# Mutating a minibinder against an EthD domain-containing protein

The target is an EthD domain-containing protein from Chloroflexota.

Target sequence: MASQTGYRTFNFSFIVSADKEKDWDEAFESHGEWMRETHSLIAKPDPTYGMLGTLVDYYISKAPEMKNPLDPSEGNTGNLIYTLNEVYTRPEGTEAHMEAAPSWKSFEKFLELVGESQATMVMHGEVIQSM

Starting binder sequence: SFFGVVRLRADGASREENLLRLAAFFAQEVDVFAAAFPGDDSDHVREYIATLEKLTRITLDVVERRRQ

Every structure and binding outcome here is a computed prediction, and nothing has been measured.

## The binder's second helix and first strand

Trial 1. Binder His44, in the second helix, hydrogen-bonds to target Glu95. What does H44R do?

Result: The variant is predicted to bind more tightly and becomes the parent sequence, the one on which further mutations are made and judged. Arg44 forms salt bridges with target Glu92 and Glu95, while binder Phe33 gains contact with Glu95. A long, positive side chain probably suits this acidic stretch of helix.

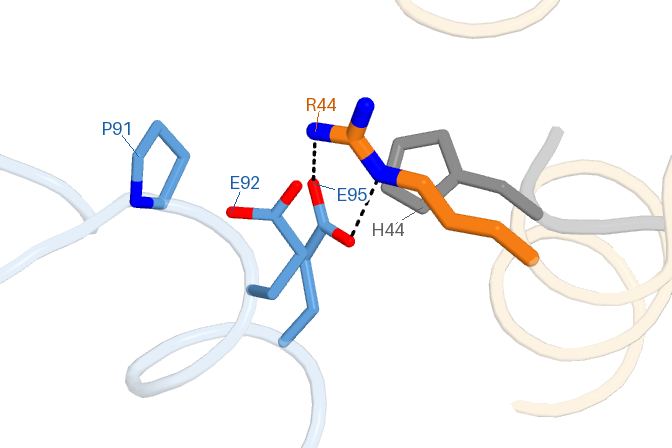
H44R near target Pro91, Glu92 and Glu95, with the old side chain gray, the new one orange and target residues blue. These views use one predicted model apiece and draw its polar contacts as dashes; the description keeps to bonds found in a majority of the models.

Trial 2. In the binder's strand, Leu8 touches target Val114 and Ala119 and shares a backbone hydrogen bond with the latter. Binder Tyr48 rests against target Glu95 and Met98 and hydrogen-bonds to His124. How do L8K and Y48A fare together?

Result: Predicted affinity decreases sharply, and the parent sequence stays. The variant cannot be placed reliably on the target. Putting a charge at a nonpolar contact or removing the aromatic ring could be responsible, but the trial cannot separate them.

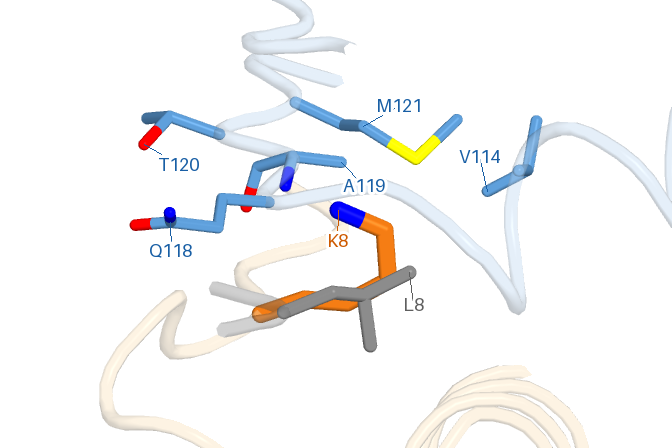
L8K, with the variant laid onto the earlier design's pose, near target Val114, Ala119 and Met121.

Trial 3. Binder Gly4 makes a backbone hydrogen bond with target Met123, and Leu8 lies against target Val114 and Ala119. What follows from G4V with L8F?

Result: Predicted binding is about the same, and neither mutation is kept. Val4 only grazes target His124, as Phe8 does Thr120 and Met121. A new salt bridge from binder Arg15 to target Glu116 may offset the lighter strand contacts.

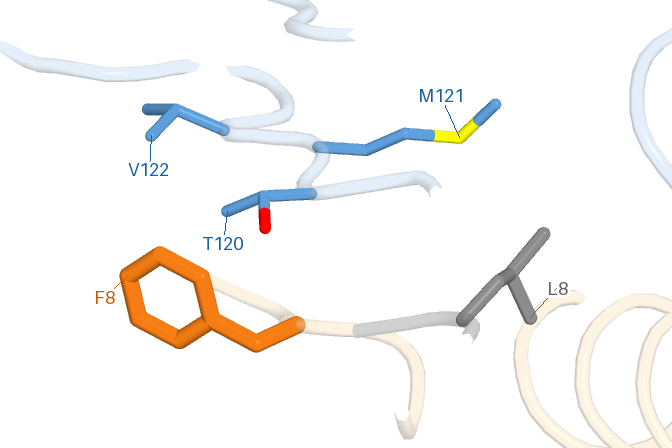
L8F, with the old binder laid onto the new pose, near target Thr120, Met121 and Val122.

Trial 4. Binder Thr51, in the second helix, sits against target Met98 and Glu99. What happens with T51I?

Result: The mutation is expected to hurt and is dropped. Ile51 touches the same residues, but binder Phe2 and Phe33 lose their contacts with target His124 and Glu95, respectively. A larger side chain without threonine's hydroxyl may shift how the binder sits.

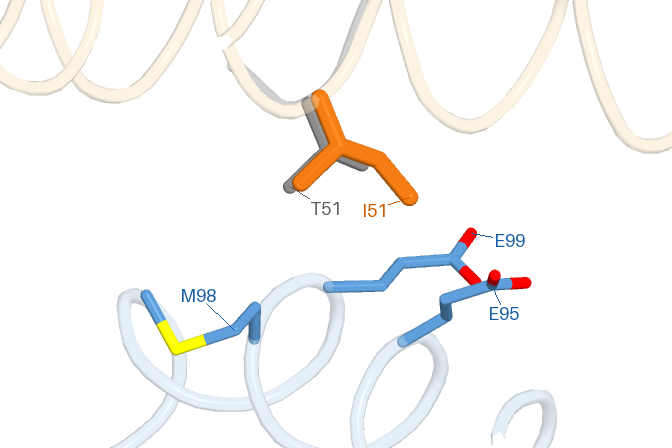
T51I beside target Glu95, Met98 and Glu99.

Trial 5. Binder Arg44 pairs with target Glu92 and Glu95. How does R44Y compare?

Result: This variant is predicted to bind more weakly, so arginine stays. Tyr44 hydrogen-bonds to target Glu95, as histidine did, but the salt bridges are gone. This suggests that charge is much of arginine's advantage.

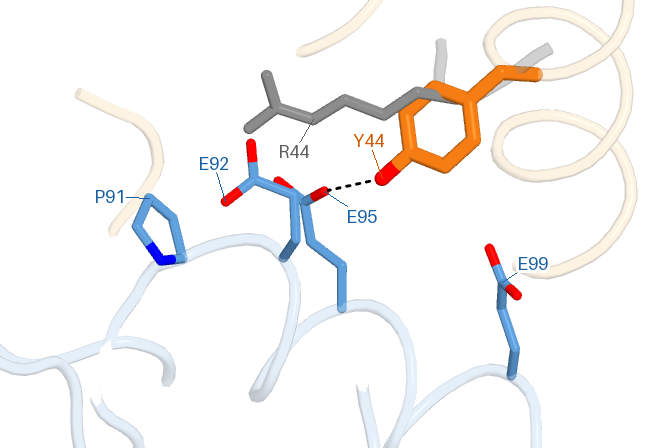
R44Y with target Pro91, Glu92, Glu95 and Glu99.

Trial 6. Binder Glu47 lies near the similarly charged target Glu99, while Tyr48 contacts target Glu95, Met98 and His124. What do E47P and Y48Q do together?

Result: The pair is predicted to diminish binding greatly and is discarded. Pro47 makes no lasting target contact, Gln48 touches and hydrogen-bonds to target Glu95 alone, and binder Arg44 loses target Glu92. Proline may distort the helix, and the missing ring may add to the cost.

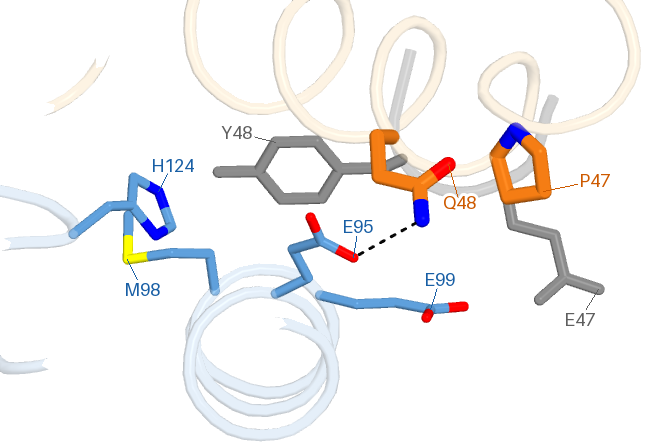
Y48Q and E47P near target Glu95, Met98, Glu99 and His124.

Trial 7. Binder Tyr48 reaches target Glu95, Met98 and His124. What does Y48L do by itself?

Result: Predicted affinity decreases, and tyrosine is retained. Leu48 touches only target Glu95. Binder Phe3 picks up contacts with target Met98, Met123 and His124, while binder Phe2, Phe26 and Phe33 lose contacts. Hydrophobicity alone apparently cannot replace tyrosine's reach and hydrogen bond.

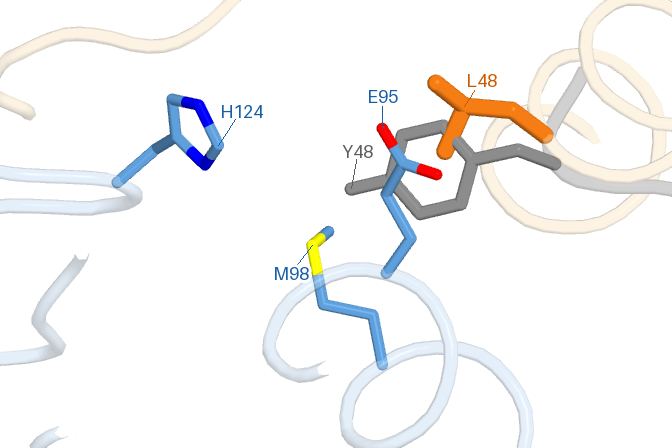
Y48L beside target Glu95, Met98 and His124.

Trial 8. Binder Tyr48 spans target Glu95, Met98 and His124, whereas Thr59 only brushes target Leu111. What comes of Y48K with T59I?

Result: The combination is expected to hurt and is not kept. Lys48 forms a salt bridge with target Glu95, and Ile59 settles against target Leu111. Losing tyrosine's other contacts is a plausible cause, in line with Y48L, though neither mutation is tested alone.

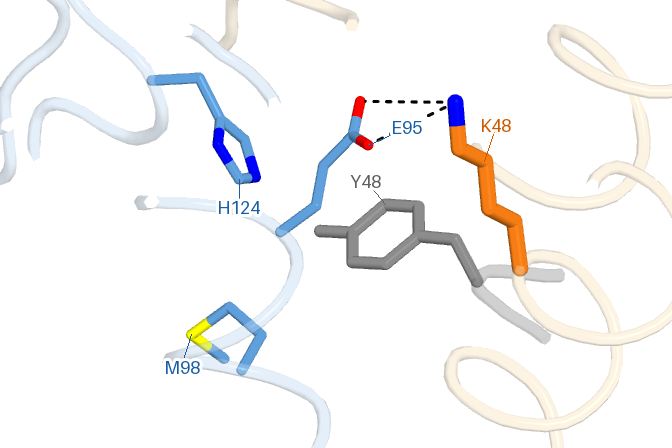
Y48K with target Glu95, Met98 and His124.

## The binder's loops and first helix

Trial 9. Binder Ser14, in a loop, lightly touches target Gly115. Does S14K change anything?

Result: Predicted affinity is essentially unchanged, and the parent sequence stands. Lys14 finds no stable partner, which may explain why its charge matters little. Elsewhere, binder Leu8 gains contact with target Met121, and binder Arg15 pairs with target Glu116.

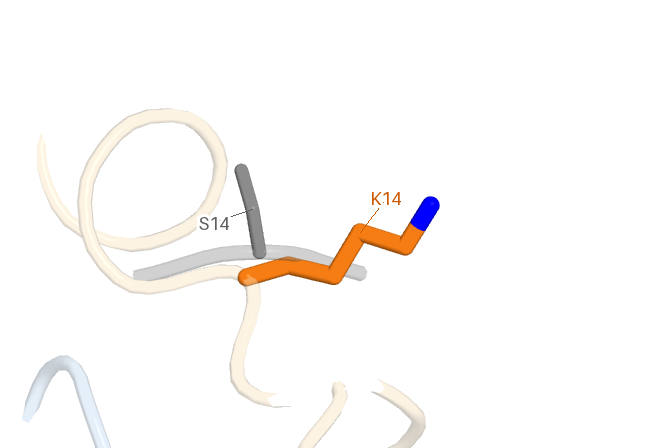
S14K, with no target residue close enough to be drawn.

Trial 10. Binder Phe2, in the loop before the strand, leans on target His124. What is the effect of F2Y?

Result: The mutation is predicted to boost binding and joins the parent sequence. Tyrosine adds a hydroxyl to the ring, yet Tyr2 holds no consistent target contact in this model, so the contacts do not explain the gain.

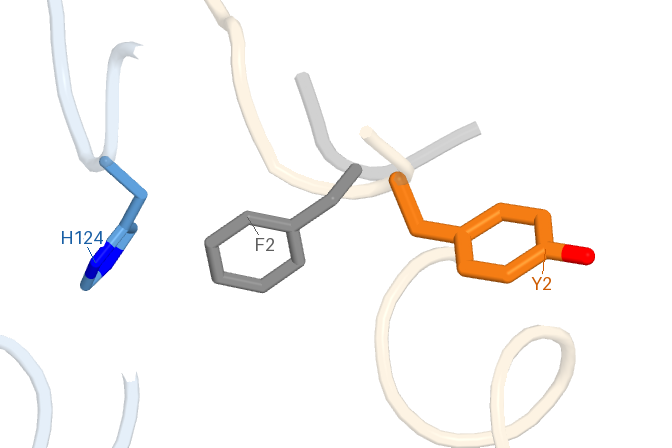
F2Y near target His124.

Trial 11. Binder Asn18, in the first helix, touches target Gly115 and hydrogen-bonds to the backbone of Gly115 and Ser117. How does N18L fare?

Result: The variant is predicted to bind far more weakly and is set aside. Leu18 still touches target Gly115, but its side chain cannot form hydrogen bonds. It probably leaves backbone groups unsatisfied at the end of the target's helix.

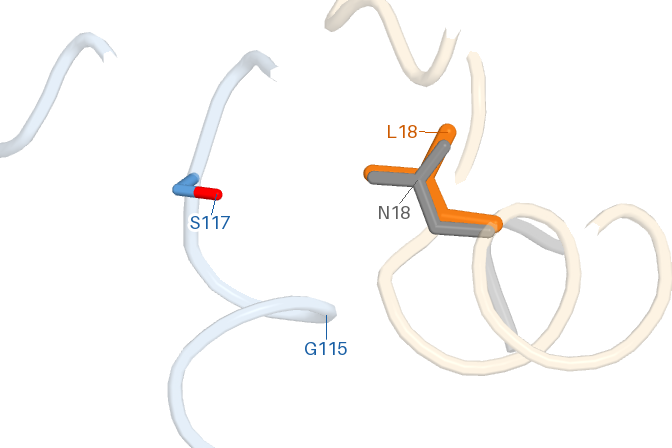
N18L beside target Gly115 and Ser117.

## Along the binder's second helix

Trial 12. Binder Arg66 forms a salt bridge with target Glu112. What happens with R66Y?

Result: Predicted binding holds about level, and arginine remains. Tyr66 lies against target Glu112, so packing may make up for the charge pair, or that pair may contribute little.

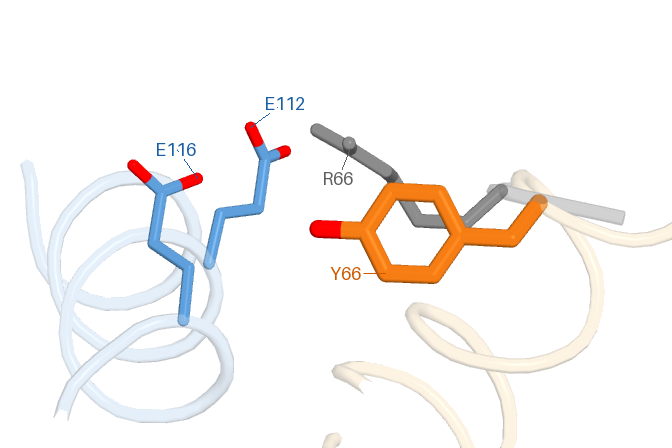
R66Y near target Glu112 and Glu116.

Trial 13. Binder Thr51 contacts target Met98 and Glu99. What does T51H do?

Result: Predicted affinity decreases steeply, so threonine stays. His51 touches target Glu99 but not Met98, and binder Asn18 loses its hydrogen bond to target Ser117. As with isoleucine, a larger side chain may fit poorly and disturb distant contacts.

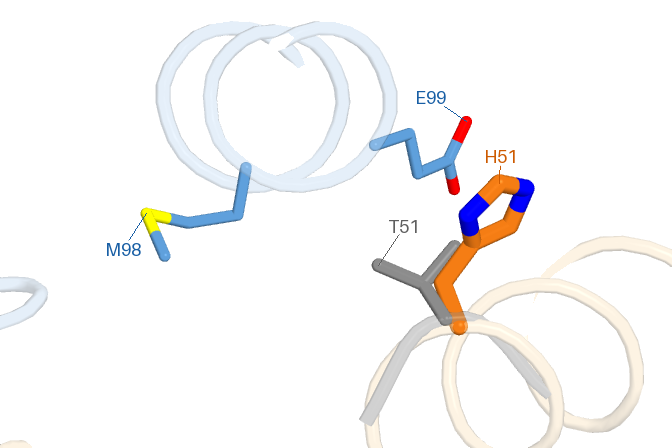
T51H beside target Met98 and Glu99.

Trial 14. Binder Leu55 nestles against target Met98, Pro102 and Phe107. How does L55I compare?

Result: The mutation is expected to make little difference and is not adopted. Ile55 loses target Pro102 but keeps Met98 and Phe107, suggesting that this nonpolar patch accepts either shape.

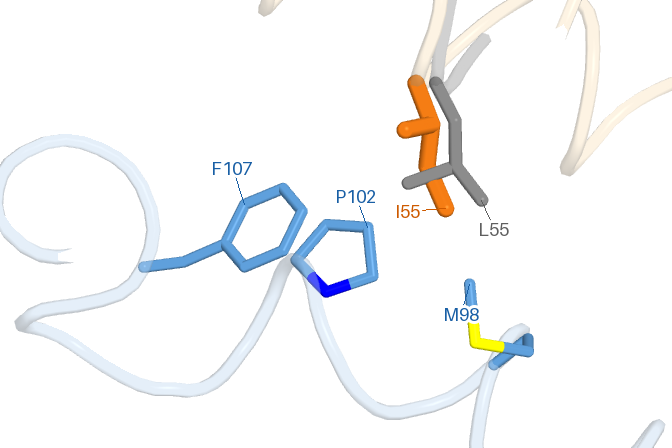
L55I with target Met98, Pro102 and Phe107.

## The binder strand's flanks and the target's acidic patch

Trial 15. In the loops flanking the binder's strand, Phe3 touches target His124, while Arg9 has no regular target partner. What do F3A and R9G do together?

Result: The pair is expected to help, and both enter the parent sequence. Ala3 still touches target His124, and Gly9 just skims target Ser117 and Gln118. Smaller residues may let the strand settle more easily, but neither mutation can be credited alone.

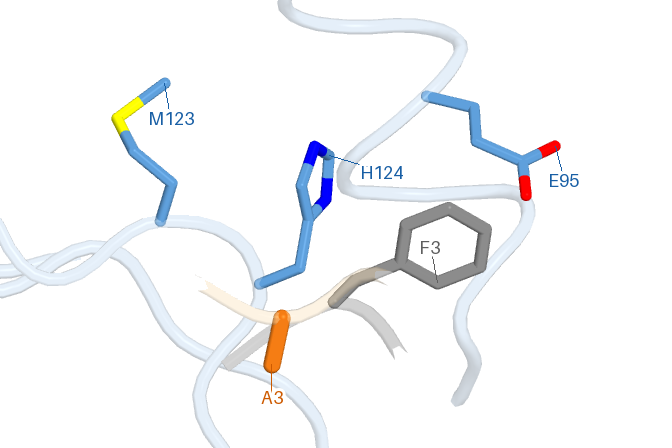
F3A near target Glu95, Met123 and His124.

Trial 16. Binder Glu47 sits close to another negative charge, target Glu99. What follows from E47R?

Result: Predicted affinity stays about the same, and the parent sequence is retained. Arg47 forms a salt bridge with target Glu99, and binder Tyr48 gains packing against target His124 while losing it against Glu99. Competition from water may limit the value of the new charge pair.

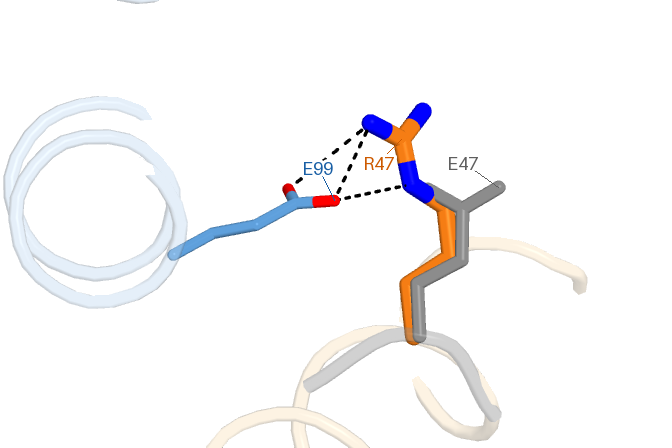
E47R beside target Glu99.

## What the target wants from a binder

The best design carries F2Y, F3A, R9G and H44R. It is predicted to bind far more tightly than the start, with a confidently modelled interface.

Best binder sequence: SYAGVVRLGADGASREENLLRLAAFFAQEVDVFAAAFPGDDSDRVREYIATLEKLTRITLDVVERRRQ

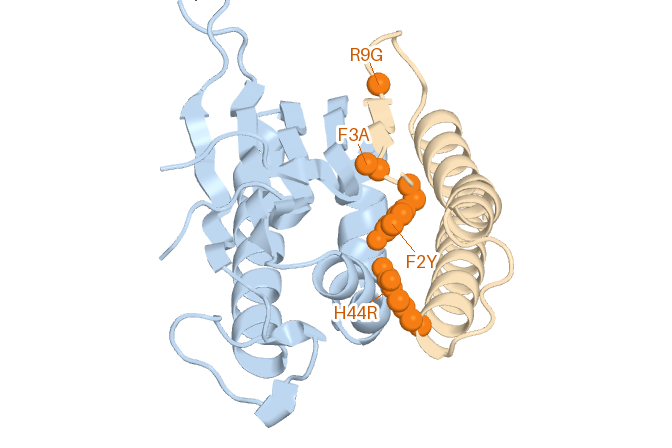
The whole final complex, with the target pale blue, the binder pale orange and side chains that differ from the start as orange spheres.

In this model, binder Gly4, Val6 and Leu8 pair backbone to backbone with target Met123, Met121 and Ala119. Binder Phe26, Leu55 and Ile58 cover the nonpolar patch formed by target Met98, Pro102 and Phe107. Binder Tyr2 now hydrogen-bonds to target Glu95 and touches His124.

On that framework, the predictions favor arginine at binder position 44, facing target Glu92 and Glu95, and tyrosine at 48, reaching target Met98 and His124. They also favor asparagine at 18 to hydrogen-bond with the target's backbone, a compact threonine at 51, tyrosine at 2, and small residues at 3 and 9 taken together.

They disfavor bulkier residues at 51, a nonpolar replacement at 18, and the loss of either the charge at 44 or the tyrosine at 48. An added salt bridge is not enough by itself: arginine improves predicted binding at position 44, but leaves it about the same at 47.